User: A glutamate on one of the target's helices lies among three positively charged side chains of a 75-residue minibinder. The target is a thioredoxin domain-containing protein from Pseudomonadota, possibly just one domain of it.

Target: MQVTPLSEFDFHPRLANNHGVSLVLFSAPGCGSCRVWLRLLEAFSSPLLQHCHVVDVQTATAVAREYDVFHLPSLFLFVNGKFHAPLHAEATPALLADAIREALAQPAHEEP

Starting binder: NRLAKRFYYMFLRARPLYEEGGDVEEMLEKLRYAVSSFSDEEIRQFIRFLKENFPGDEIAELIIKELEEILKRRQ

Computed backbone of the complex, before any changes:
Amino acid sequence: MQVTPLSEFDFHPRLANNHGVSLVLFSAPGCGSCRVWLRLLEAFSSPLLQHCHVVDVQTATAVAREYDVFHLPSLFLFVNGKFHAPLHAEATPALLADAIREALAQPAHEEP
Amino acid sequence: NRLAKRFYYMFLRARPLYEEGGDVEEMLEKLRYAVSSFSDEEIRQFIRFLKENFPGDEIAELIIKELEEILKRRQ
Repeated sequence: MQVTPLSEFDFHPRLANNHGVSLVLFSAPGCGSCRVWLRLLEAFSSPLLQHCHVVDVQTATAVAREYDVFHLPSLFLFVNGKFHAPLHAEATPALLADAIREALAQPAHEEP
Repeated sequence: NRLAKRFYYMFLRARPLYEEGGDVEEMLEKLRYAVSSFSDEEIRQFIRFLKENFPGDEIAELIIKELEEILKRRQ
């Protein structure tokens, strides 16, 4: 999928206008596992996922703090502009698809 | 509450643009985009948040003026 960056300033308005399911990767330069995830997401496709974004925590520090991002990579799922859940998955297409499906079958978590 | 947390971090995002030699208009342009998805009531809540939590703050006053102007333009 195309992975569109989000900045401090377009994070909330872009996600609010996203129709369907959005996956957001929090990342930083020098994070090797973050690069693995980014490559995975660039090749990934699923009917369950309509939008994919990356946030650089070094430039979007206030957003990272807002979402209590203490570890990289961090993955969050949004549905119709609203926070849905953190995702915890190993970096394979099958395990990511399973994690998305399982998260969507559950009610939304409280936004951090 | 969660909305107050979002307002706090929006204010924190604006502060470095101004303090780091940034242009006031650049800060306000980014603010306008950031609140573009807000309802009128959410904008009023943001104004109240700034008045209650940052009284006399120069940056907060600039933001409040811009938010009030946005509300006028939406009428």

How are changes judged?

Expert: Each design is compared with the reference, the best so far. All structures and binding outcomes are computed predictions, not measurements.

User: Take p.Met10His/p.Ser37Pro. Binder Met10, in helix 1, has no steady contact, and Ser37, in a loop, grazes target Pro13 and Ala16.

Expert: The design scores far below the reference, with no reliable placement on the target. Such sparse contacts don't explain why.

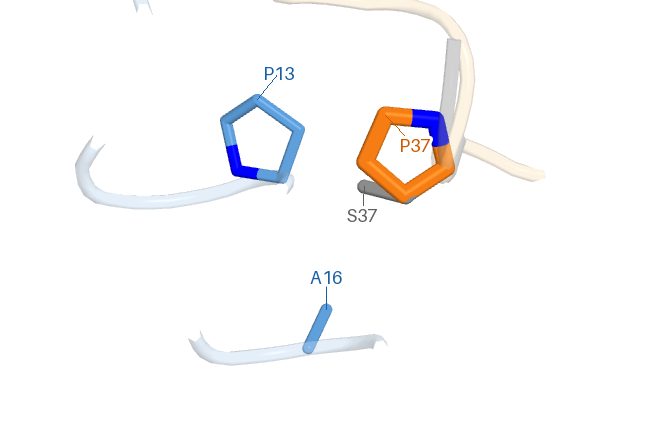
p.Ser37Pro overlaid on the reference pose near Pro13 and Ala16, with the old side chain gray, the new orange and target residues blue. Throughout, dashed lines are the polar contacts of just the one model drawn; the text goes by what most predictions agree on, which may be fewer bonds.

User: What about p.Arg13Gln/p.Lys30Glu? Binder Arg13 salt-bridges target Glu8, hydrogen-bonds to its backbone and lies against Phe9 and Ala62. Lys30, in helix 2, also rests on Phe9.

Expert: The predicted effect is strongly negative, and the pose becomes uncertain. Losing two positive charges and adding a negative one may suit this acidic site poorly.

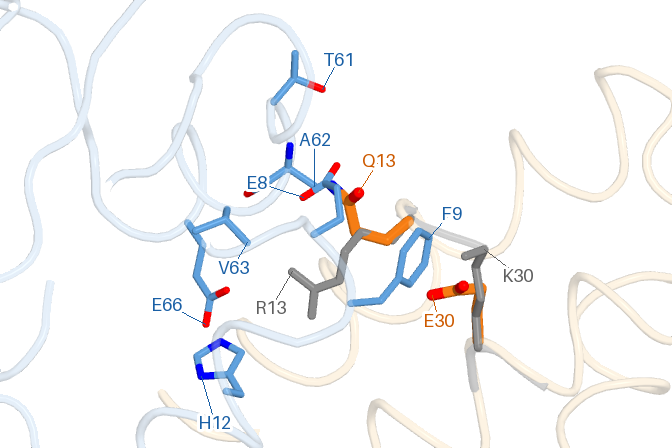
p.Arg13Gln/p.Lys30Glu overlaid near target Glu8, Phe9 and Ala62.

User: And p.Arg2Trp/p.Ala34Leu? Binder Arg2 salt-bridges target Glu66, that central glutamate, and Glu111, and hydrogen-bonds to Tyr67 and the Pro112 backbone. Ala34 brushes Phe9 and Pro13.

Expert: This scores far below the reference and finds no dependable pose. Tryptophan cannot form salt bridges, a plausible cause, though Leu34 may contribute.

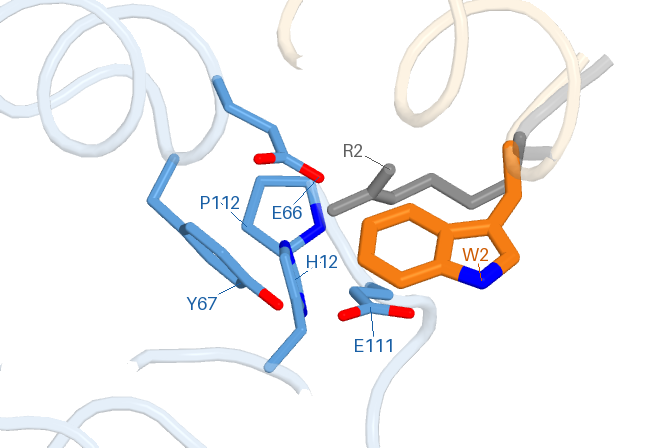
p.Arg2Trp overlaid near target Glu66, Tyr67 and Glu111.

User: How does p.Arg2Lys/p.Ser36Thr fare? It alters the same arginine and binder Ser36, which skims target Pro13.

Expert: Although the charge is preserved, the predicted effect is strongly negative, with no convincing interface. Arginine's broad guanidinium group may bridge more partners than lysine's single amine can, but Thr36 clouds that inference.

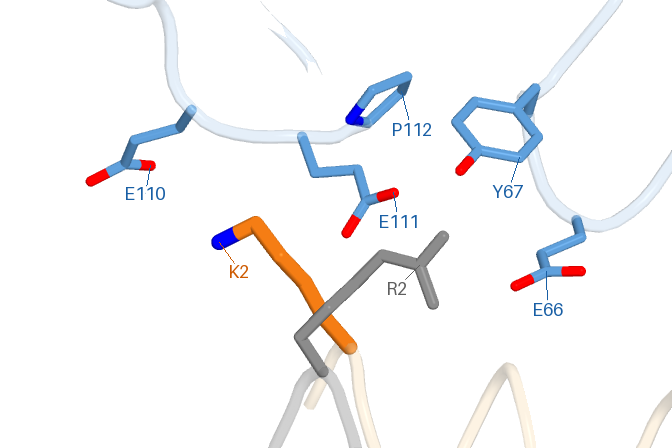
p.Arg2Lys beside target Glu66, Tyr67 and Glu111.

User: Next is p.Arg6Gln/p.Leu17Ile. Binder Arg6 lies against target His12 and pairs with Glu66 and Glu111, while Leu17 contacts Phe9.

Expert: It scores far below the reference, its placement unresolved. Neutral glutamine gives up both salt bridges, and isoleucine's earlier branching may fit Phe9 less well.

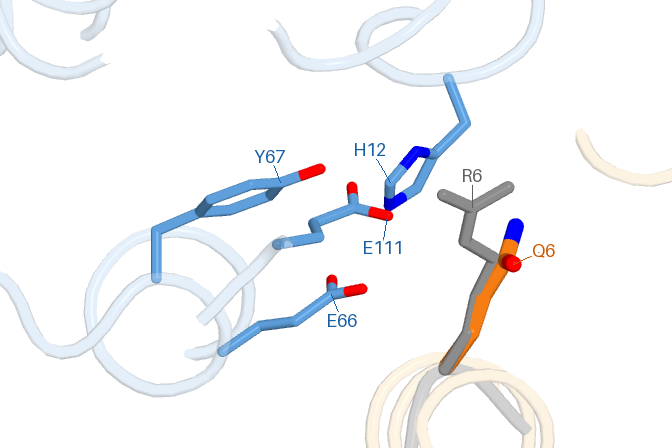
p.Arg6Gln overlaid near target His12, Glu66 and Glu111.

User: What of p.Arg6Glu/p.Arg13Gln, replacing the binder's partners for target Glu66, Glu111 and Glu8?

Expert: A large negative effect is predicted, and no clear pose emerges. Glu6 would face two like charges, so repulsion is a likely factor.

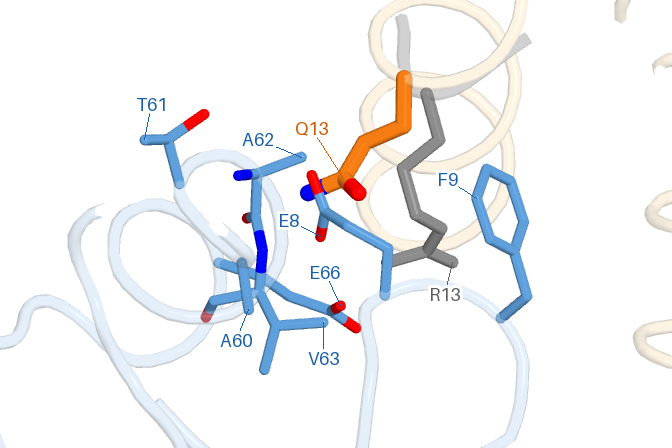
p.Arg13Gln overlaid near target Glu8, Phe9 and Ala62.

User: Consider p.Lys5His/p.Ala34Leu. Binder Lys5 salt-bridges target Asp68, lies along Glu66 and hydrogen-bonds to its backbone. Ala34 lightly touches Phe9 and Pro13.

Expert: The pair scores far below the reference, without a trustworthy pose. Histidine, shorter and mostly neutral, probably cannot take over lysine's links, though Leu34 again complicates the reading.

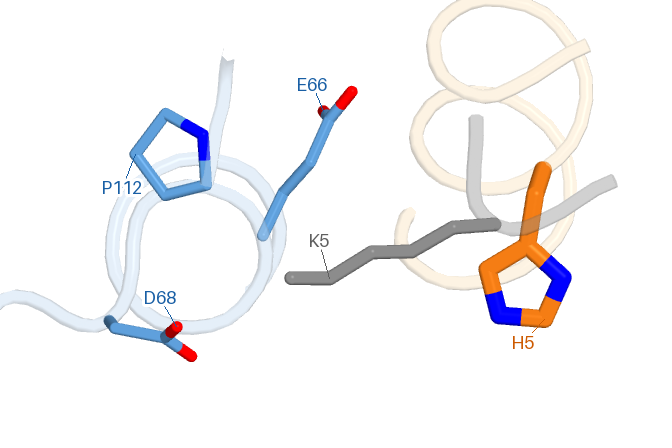
p.Lys5His overlaid near target Glu66 and Asp68.

User: And p.Arg2Glu/p.Lys30Gln, at the binder residues meeting target Glu66, Glu111 and Phe9?

Expert: The predicted effect is heavily negative, leaving the binder's position unclear. An acid between two target glutamates is presumably repelled, and Gln30 removes another positive charge.

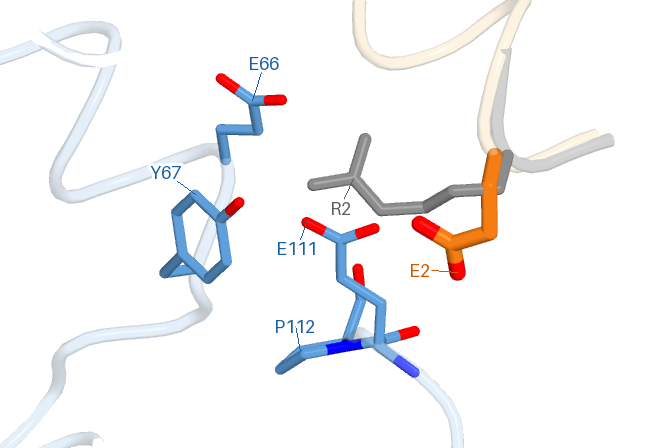
p.Arg2Glu overlaid near target Glu66 and Glu111.

User: What does p.Pro16Arg/p.Tyr33Leu do? Binder Pro16, in helix 1, has no lasting contact. Tyr33, in helix 2, covers target Phe9, Asp10 and Pro13.

Expert: It scores above the reference and replaces it. Arg16 hydrogen-bonds to target Thr61, Leu33 keeps the tyrosine's packing partners, and Arg6 gains a hydrogen bond to His12. Removing proline may also steady the helix, but neither change is tested alone.

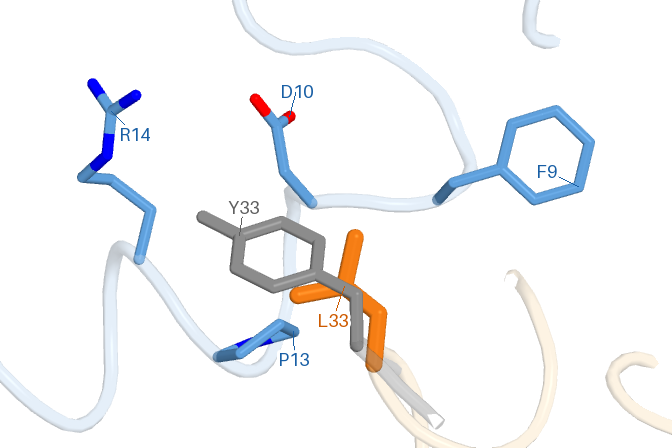
p.Tyr33Leu beside target Phe9, Asp10 and Pro13.

User: From there, what about p.Tyr9Thr/p.Leu33Glu? Binder Tyr9 lies across target Ala62, Arg65 and Glu66, and Leu33 against Phe9, Asp10 and Pro13.

Expert: This scores far below the new reference, with no settled pose. Threonine is probably too small to cover the target helix, and glutamate brings charge against nonpolar rings and Asp10.

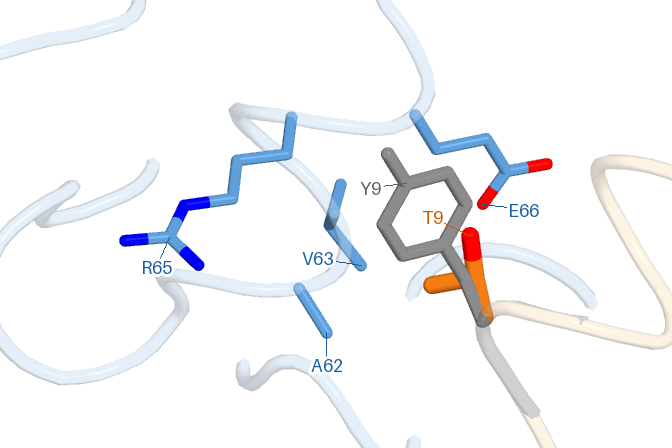
p.Tyr9Thr overlaid near target Ala62, Arg65 and Glu66.

User: And p.Arg2Tyr/p.Arg16Leu? Binder Arg2 holds target Glu66, Glu111 and Pro112, and Arg16 bonds to Thr61.

Expert: The prediction is sharply negative, and the interface cannot be placed reliably. Tyrosine lacks the charge for salt bridges, and leucine's side chain cannot hydrogen-bond, so both may cost something.

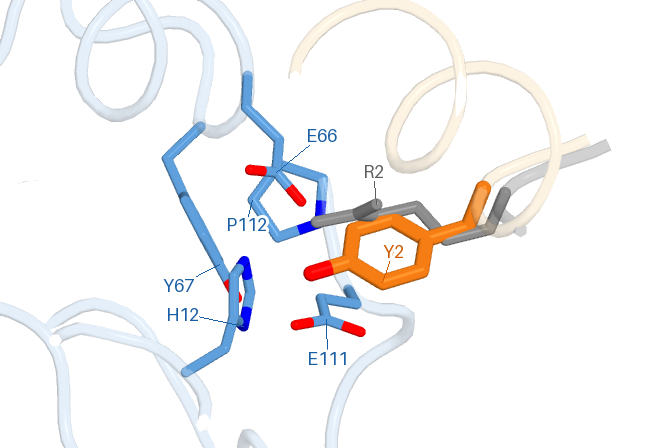
p.Arg2Tyr overlaid near target Glu66, Glu111 and Pro112.

User: How about p.Arg13Ala/p.Ser37Pro? Binder Arg13 now bonds to the target's Glu8 backbone and packs against Glu8, Phe9 and Ala62. Ser37 grazes Pro13 and Ala16.

Expert: Scoring far above the reference, this design takes its place. Ala13 still touches Glu8 and Phe9, Pro37 settles against Pro13, and Arg16 adds a hydrogen bond to the Thr59 backbone. Alanine may make room for Arg16, while proline offers nonpolar contact. Arg13 is evidently dispensable here, so the earlier Gln13 results could reflect the accompanying changes or the absence of Arg16.

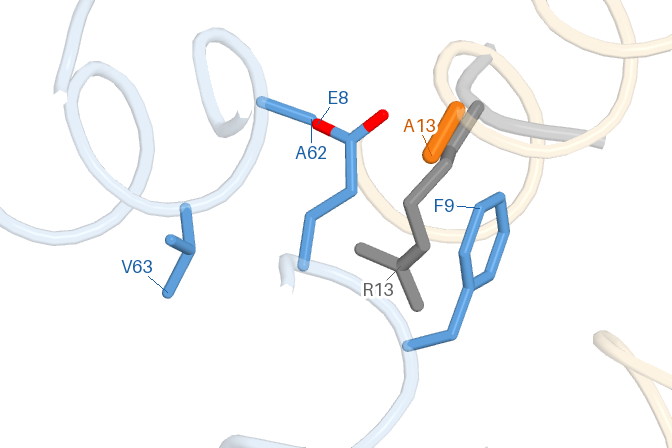
p.Arg13Ala beside target Glu8, Phe9 and Ala62.

User: Then p.Arg6Leu/p.Leu33Lys? Binder Arg6 engages target His12, Glu66 and Glu111, and Leu33 still covers Phe9, Asp10 and Pro13.

Expert: The predicted effect is large and negative, with no credible pose. The swap puts a nonpolar group among acids and a charge on a mostly nonpolar patch, both likely mismatches.

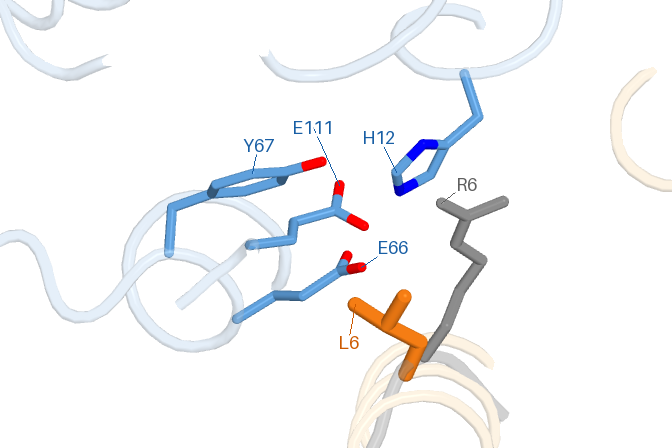
p.Arg6Leu overlaid near target His12, Glu66 and Glu111.

User: What about p.Met10His/p.Ala34Met? Binder Met10 still lacks a steady partner, and Ala34 now packs against target Phe9.

Expert: The predicted effect is positive, making this the reference. His10 rests on target His12, Met34 contacts Phe9, and Arg6 gains a hydrogen bond to Tyr67. Flexible methionine may mould to the ring. His10 and Pro37 scored far below the start when paired earlier, so their value apparently depends on the surrounding sequence.

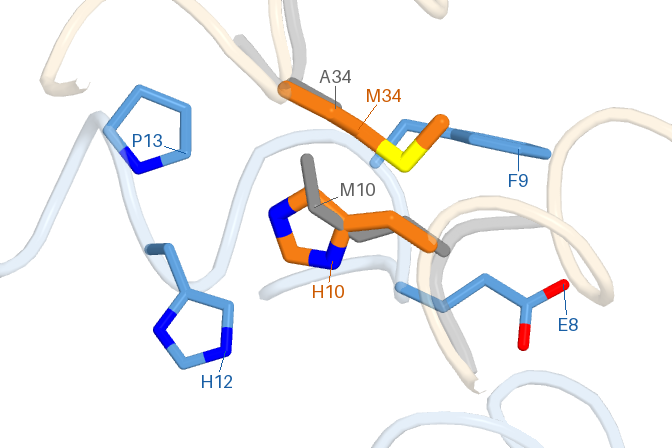
p.Met10His/p.Ala34Met beside target Phe9, His12 and Pro13.

User: And p.Lys5Val/p.Leu33Ser, where binder Lys5 links target Glu66 and Asp68, and Leu33 meets Phe9, Asp10 and Pro13?

Expert: It scores far below the reference and has no well-defined pose. Valine cannot pair with Asp68, and serine probably leaves the nonpolar patch uncovered.

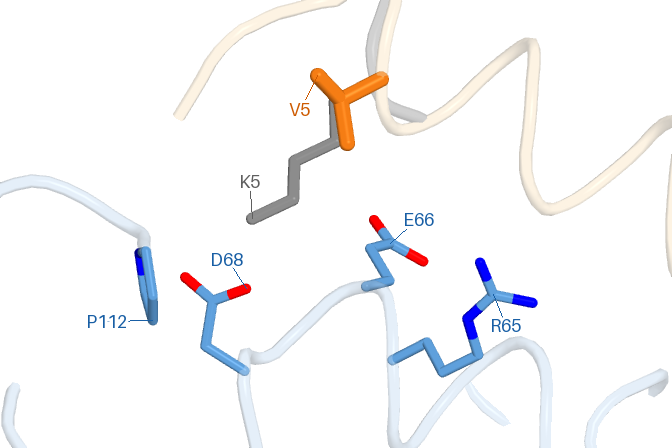
p.Lys5Val overlaid near target Glu66 and Asp68.

User: What happens with p.Lys5Tyr/p.His10Arg? Binder Lys5 has those same links, and His10 lies against target His12.

Expert: The result scores far below the reference. Arg10 packs against His12 and hydrogen-bonds to it, but Tyr5 finds no steady partner. Arg2 loses its packing on Pro112, and Arg6 its His12 packing and Tyr67 bond. The missing lysine may loosen this cluster, or Arg10 may crowd Arg6.

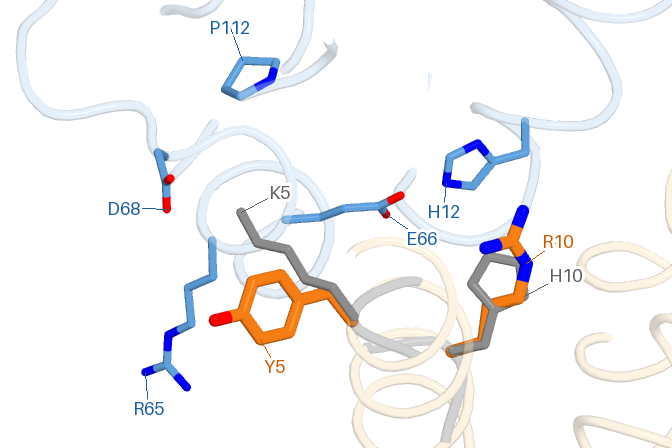
p.Lys5Tyr/p.His10Arg beside target His12, Glu66 and Asp68.

User: Which design is best overall, and what does this target want?

Expert: The best carries p.Met10His/p.Arg13Ala/p.Pro16Arg/p.Tyr33Leu/p.Ala34Met/p.Ser37Pro and scores far above the start, with a confidently predicted interface.

Final binder: NRLAKRFYYHFLAARRLYEEGGDVEEMLEKLRLMVSPFSDEEIRQFIRFLKENFPGDEIAELIIKELEEILKRRQ

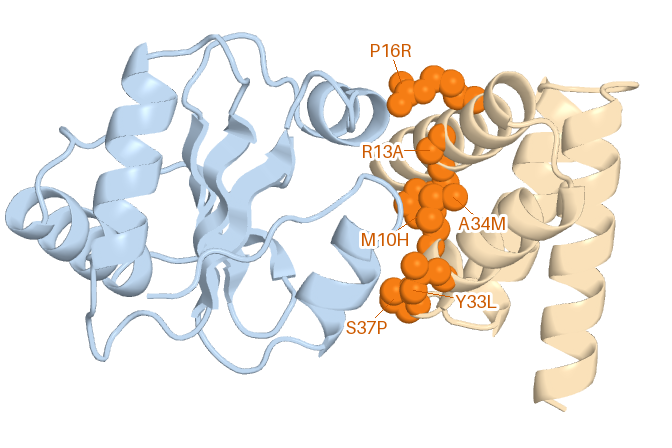
The final complex, with the target pale blue, the binder pale orange and the changed side chains as orange spheres.

The predictions favor long, positively charged side chains at the target's acidic cluster: binder Arg2 and Arg6 for Glu66 and Glu111, and Lys5 for Asp68. Beside them, Tyr9 provides a broad ring over target Ala62, Arg65 and Glu66, and His10 meets His12. A small Ala13 goes well with Arg16, which in the final design salt-bridges target Glu8 and bonds to Thr59 and Thr61.

Around target Phe9 and Pro13, they favor nonpolar packing from binder Leu17, Leu33, Met34, Pro37 and the hydrocarbon stem of Lys30. They disfavor replacing binder residues 2, 5 or 6, especially with acids at 2 or 6, and putting charged or small polar residues at 33. Because every change comes in a pair, these single-position preferences remain inferences.